Student: What surface does this minibinder cover on its target, a bacterial ricin B lectin domain-containing protein?
The target is: MDPRTDSSRVRIKNIKSGKYLSVQGDYSNWLNDDASLTIREWLNLSPLKSPQVWRILQKSDNSWIMLNQNSCLLASIRARSQANDAIAIQYHIQNVSEEFQHWNFELLENGNFLIKNVHSHKYIGPQCRSTENDHYCIQWDSQILEDSYQEWTFEKI
The starting binder is: MSEKEKKMEEALEKLDEELVELAEEYLSMPPGDLGSDPESRKTLKKIYKEARKLRKKMSEFYQ

Computed backbone of the complex, before any changes:
Amino acid sequence: MDPRTDSSRVRIKNIKSGKYLSVQGDYSNWLNDDASLTIREWLNLSPLKSPQVWRILQKSDNSWIMLNQNSCLLASIRARSQANDAIAIQYHIQNVSEEFQHWNFELLENGNFLIKNVHSHKYIGPQCRSTENDHYCIQWDSQILEDSYQEWTFEKI
Amino acid sequence: MSEKEKKMEEALEKLDEELVELAEEYLSMPPGDLGSDPESRKTLKKIYKEARKLRKKMSEFYQ
């Protein structure tokens, strides 16, 4: 589905790994501020309690937030970094002008999306192009690679 | 499904509705840097406190 036109609850699937954008660890960390985002196998939990369930809500024509339903926190980039390899986290809301918590979605010809940080203009993917369960996600410059590690789809719940 | 599980899901659905409303309040705040005044900061602080309350309520369902 297209997150730019639908605010339904979604899971966000990484193309290379087939795994979902999640929060590292278990329930003891899933509600924590500054917790790292990861790719993780589908969790058999109620959508209402899953760290893999997001709401994508529009701020402006080219800016959205990605709200983690379980934690009530926003997908963000640690330390407001503009560097490659900076870690994606969930973090409490800041002033609405803080673009490190804002995202844009770019549709590719193959139907997949890139998830771009408004502040850094970098794209989310698993660190080191990993497919390992619960591996950290980071931002990095756009990379046109056959492995599609920066490519995502949105699955309506 | 047990009665306890049904009540839990109903409570969580209400919390999800509150979360969406809170997020929409955040998104409707005055424009960016020029909108950062004392009233906007007070509103943001309120929204943050309400979000923390929601997180605490959600954590009670893991116990």

Tutor: Its two helices lie across the target's Leu48 and Lys49, strand residues such as Arg55, Leu57, Ile65 and Cys72, and the loop around Ile93. All structures and outcomes here are computed, not measured.

Student: Taking the best design so far as the template each time, how would you categorise Met8→Leu?

Tutor: Affinity-reducing, by prediction. This first-helix methionine only grazes the target's Lys49, and leucine finds no lasting contact. Binder Asp16 also loses its salt bridge to target Arg9, though the local change hardly explains why.

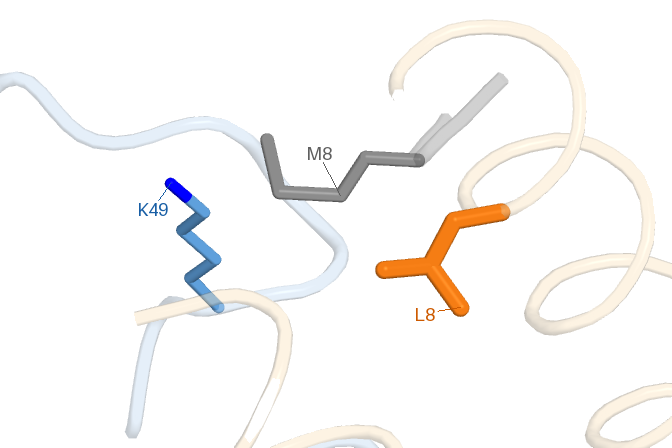
Met8→Leu beside target Lys49, with the old side chain gray, the new one orange and the target blue. Dashes in these pictures mark polar contacts in a single prediction; the text goes by what most predictions agree on, which may be fewer bonds.

Student: Do Leu12→Thr and Leu44→Phe improve affinity?

Tutor: No, predicted affinity drops. Threonine keeps the target's Leu48 but loses Lys49, while phenylalanine, on the second helix, keeps the target's Ile93 but loses Gln94. Either loss could matter.

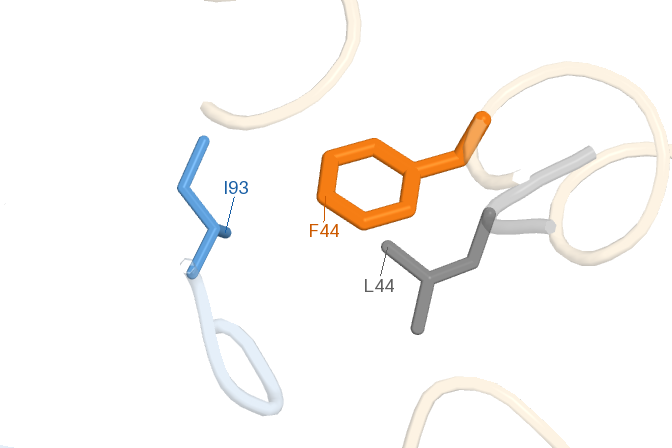
Leu44→Phe near target Ile93, with the old binder laid onto the new pose.

Student: Do Leu27→Glu and Met58→His tend to improve or spoil binding?

Tutor: They are predicted to spoil it badly, leaving no reliable pose. Leu27 rests on the target's Leu57, Lys59 and Ile65, a largely greasy patch that may reject a carboxylate. But Met58, which skims the target near Cys72, changes too.

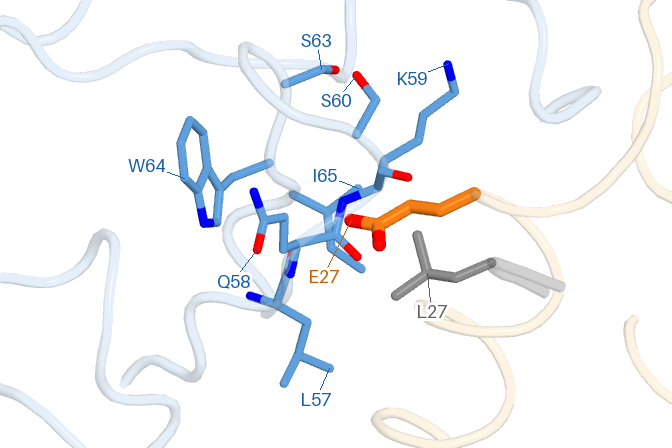
Leu27→Glu laid onto the template's pose, near target Leu57, Lys59 and Ile65.

Student: Do Tyr48→Leu and Met58→Ile hurt or help?

Tutor: They hurt greatly in the model, which cannot place the binder confidently. The mutant gives up a ring lying against the target's His92 and gains a β-branched residue, less comfortable in a helix. Their effects can't be separated.

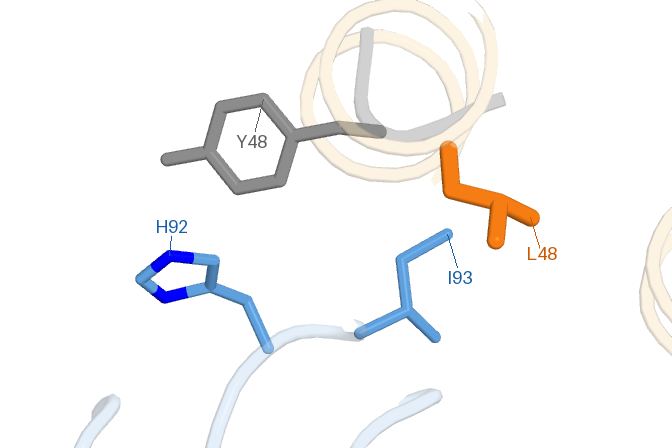
Tyr48→Leu laid onto the template's pose, beside target His92 and Ile93.

Student: Does Leu12→Lys make the binder stickier?

Tutor: No, it is expected to be far less sticky, with no dependable pose. Leucine nestles against the target's Leu48 and Lys49, so lysine probably sets one positive charge against another while sacrificing hydrophobic contact.

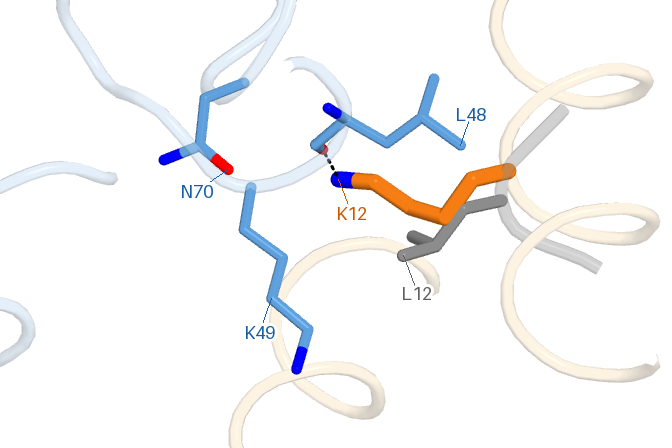
Leu12→Lys among target Leu48, Lys49 and Asn70.

Student: Do Asp16→Ser and Tyr48→Leu weaken or strengthen the grip?

Tutor: They greatly weaken the predicted grip, and the placement becomes uncertain. Serine cannot make aspartate's salt bridges to the target's Arg9 and Arg55. However, both mutants carrying Tyr48→Leu lose their pose, so that mutation is also suspect.

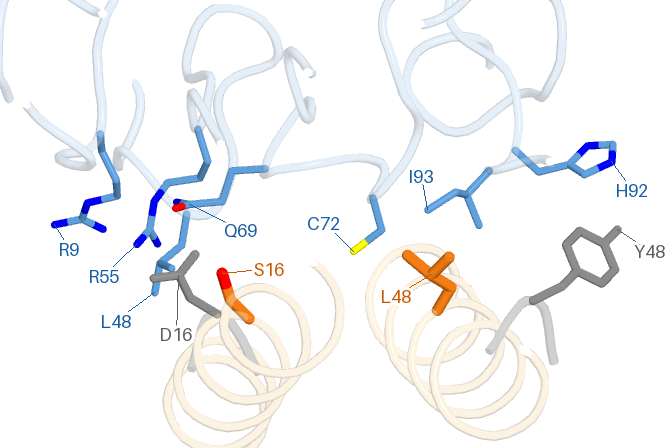
Asp16→Ser and Tyr48→Leu, with target Arg9, Arg55, Gln69 and His92.

Student: How would you categorise Leu19→Phe?

Tutor: Strongly affinity-enhancing, by prediction, so it enters the template. On the first helix, leucine touches the target's Leu67, Gln69 and Cys72; phenylalanine lies against Ser71 and Cys72. Binder Ala23 now reaches target Leu67, and binder Tyr26 reaches target Ile65. The broad ring may seat the helix better on this uncharged patch.

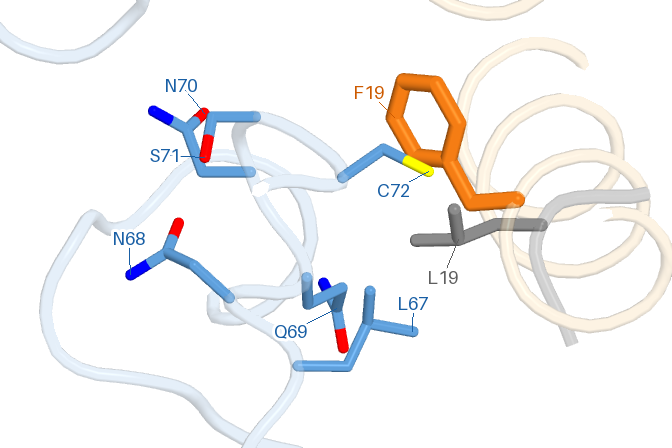
Leu19→Phe beside target Leu67, Gln69, Ser71 and Cys72.

Student: Does Glu9→Tyr improve affinity?

Tutor: No, computed affinity drops sharply. Tyrosine keeps glutamate's contact with the target's Leu48 and adds Ser46, but binder Leu12, Phe19 and Ala23 each lose a contact. Perhaps its bulk disturbs how the first helix sits.

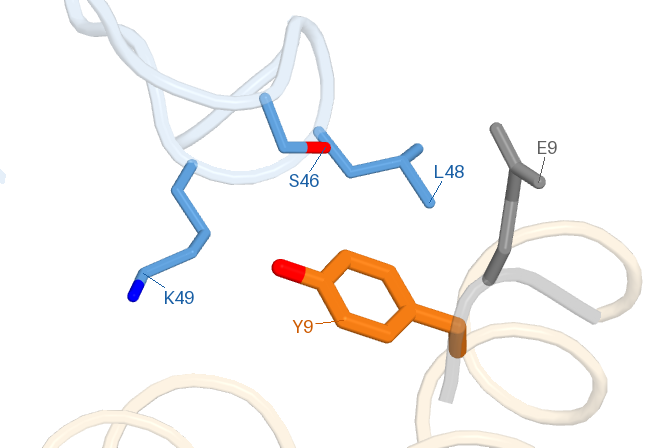
Glu9→Tyr near target Ser46, Leu48 and Lys49.

Student: Do Ala51→Lys and Tyr62→Glu improve or spoil binding?

Tutor: They spoil it, according to the prediction, and the pose shifts. Lysine gains a hydrogen bond to the backbone of target Gln69. Glutamate forms a salt bridge with target Lys49, but gives up tyrosine's two hydrogen bonds and its packing against the target's Tyr27, Trp30 and Leu31. That may be a poor trade, though lysine could contribute.

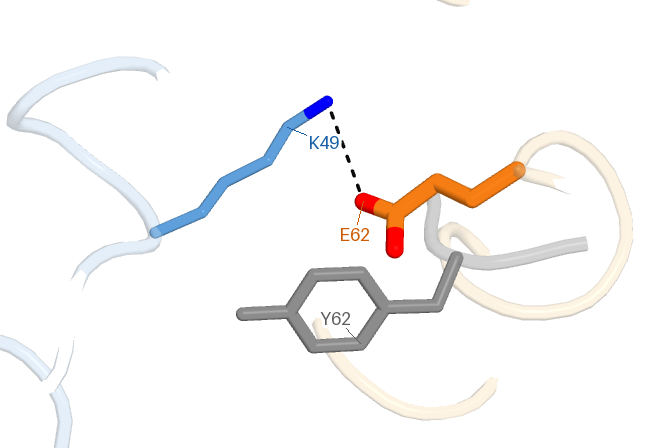
Tyr62→Glu beside target Lys49, with the old binder laid onto the new pose.

Student: Do Tyr26→Val and Leu27→Ile hurt or help?

Tutor: They hurt modelled binding considerably, and the binder moves. Tyrosine spans the target's Ile65, Leu74, Ile93 and Val96 and hydrogen-bonds to His102; valine just brushes Val96. Isoleucine keeps leucine's partners, making the missing ring the likelier cause.

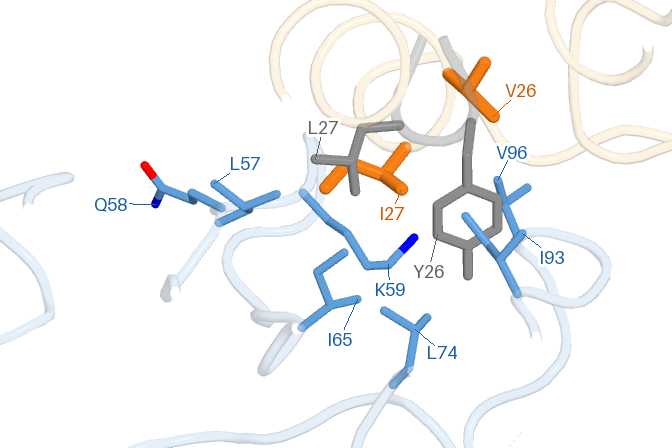
Tyr26→Val and Leu27→Ile, with target Leu57, Lys59, Ile65, Ile93 and Val96.

Student: Do Leu27→Ala and Ser59→Arg make it stickier?

Tutor: Yes, it is predicted to be stickier, and both join the template. Alanine gives up the target's Leu57 and Ile65 but keeps Lys59, and its backbone hydrogen-bonds to that of target Ser60, perhaps because a small side chain allows a closer approach. Arginine leans on target Leu31, which serine scarcely reaches. Neither can take sole credit.

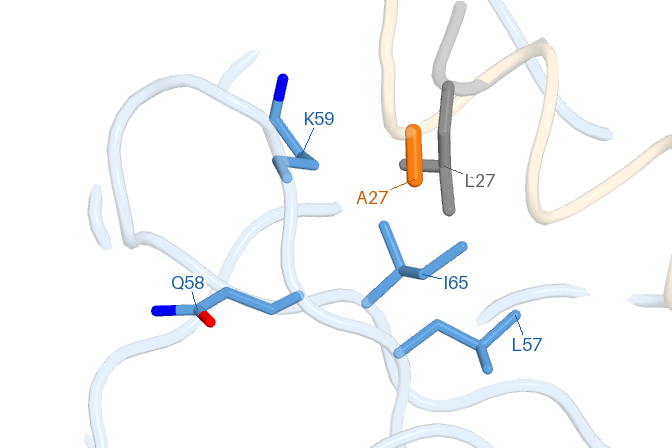
Leu27→Ala beside target Leu57, Gln58, Lys59 and Ile65.

Student: Do Tyr26→Trp and Tyr48→Lys weaken or strengthen the grip?

Tutor: They weaken it in the model. Tryptophan keeps tyrosine's present partners, the target's Ile65, Ile93, Asn95 and Val96, and adds a hydrogen bond to the Gln94 backbone. Binder Tyr48 has no stable contact in this template, and lysine merely grazes the target around Ile93. These contacts don't explain the decline.

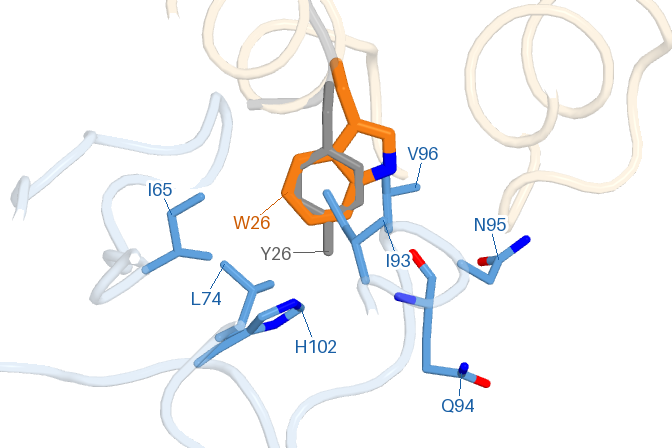
Tyr26→Trp among target Ile65, Ile93, Gln94, Asn95 and Val96.

Student: How would you categorise Tyr26→Trp alone?

Tutor: Affinity-neutral, by prediction, so tyrosine stays. Tryptophan covers much the same hydrophobic patch and again bonds to the backbone of target Gln94. Either ring seems to serve, which points to Tyr48→Lys as the cost in the previous mutant.

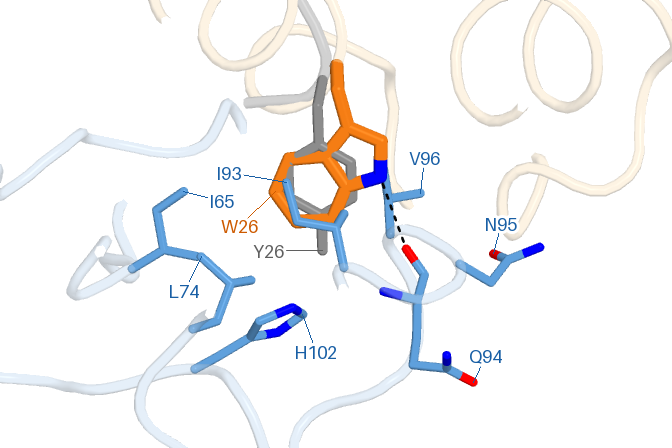
Tyr26→Trp alone, near target Ile65, Ile93, Gln94 and Val96.

Student: Do Asp16→Ser and Tyr26→Trp improve affinity?

Tutor: No, predicted affinity is steady, and the template stands. Tryptophan sits much as before. Serine loses the salt bridge to target Arg55, but binder Glu17 takes it over, and binder Glu13 pairs with target Arg9. Neighbouring acids apparently compensate here.

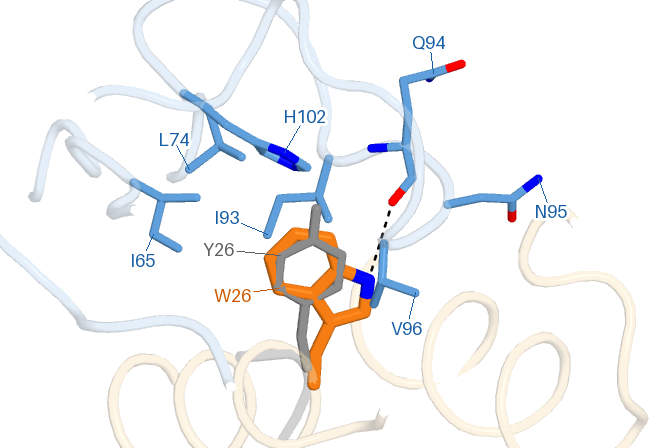
Tyr26→Trp in the mutant also carrying Asp16→Ser, near target Ile65, Ile93 and Val96.

Student: Does the binder's Arg55→Gln improve or spoil binding?

Tutor: It seems to do neither in the model, so arginine remains. Glutamine loses the packing against the target's Leu31 and Ser71 but retains the hydrogen bond to the Ser71 backbone. A neutral donor appears sufficient.

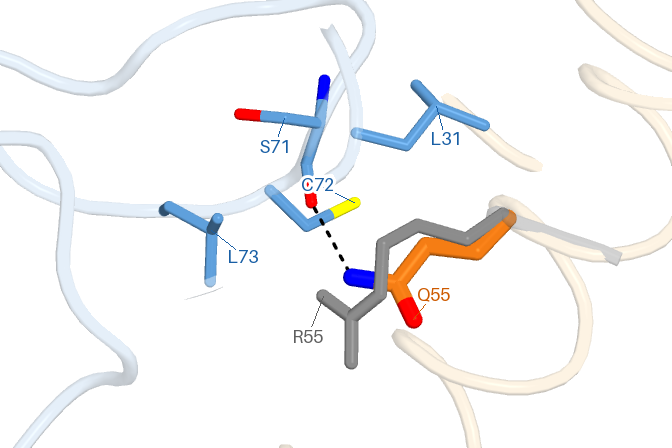
Arg55→Gln beside target Leu31, Ser71 and Cys72.

Student: Do Tyr48→Lys and Tyr62→Glu hurt or help?

Tutor: They hurt predicted binding severely. Lysine gains contact with the target's His92 and Ile93, but glutamate keeps only target Tyr27, losing Trp30, Leu31, Lys49 and both hydrogen bonds. Each mutation appears in an earlier weakened mutant, so both may contribute.

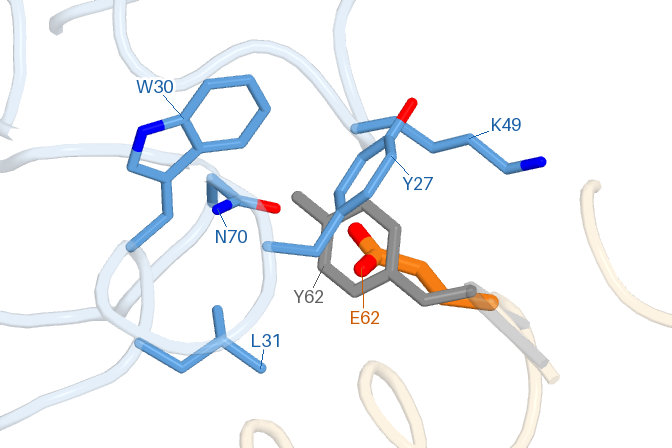
Tyr62→Glu among target Tyr27, Trp30, Leu31, Lys49 and Asn70.

Student: Which design is best overall?

Tutor: The one carrying Leu19→Phe, Leu27→Ala and Ser59→Arg. It is predicted to bind far better than the starting binder, with a confidently modelled interface.
Its sequence is: MSEKEKKMEEALEKLDEEFVELAEEYASMPPGDLGSDPESRKTLKKIYKEARKLRKKMREFYQ

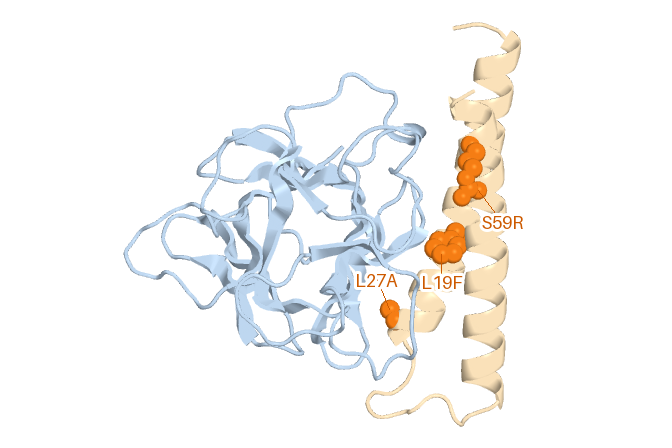
The final complex, with the target pale blue, the binder pale orange and the changed side chains as orange spheres.

Student: So what does this target want from a binder?

Tutor: The predictions favor aromatic side chains at three binder positions: phenylalanine at 19, against the target's Leu67 and Cys72; tyrosine or tryptophan at 26, over its Ile65, Ile93 and Val96; and tyrosine at 62, by its Tyr27, Trp30, Leu31 and Lys49. Only the gain at 19 is traced to a single mutation. They also favor alanine at 27 together with arginine at 59, a hydrogen-bond donor at 55, and an acid at 16 or 17 facing the target's Arg55.

They argue against leucine at binder position 8, tyrosine at 9 and lysine at 12. With less certainty, because these mutations come in pairs, avoid a small side chain at 26, glutamate at 27 or 62, and replacing Tyr48 or Met58.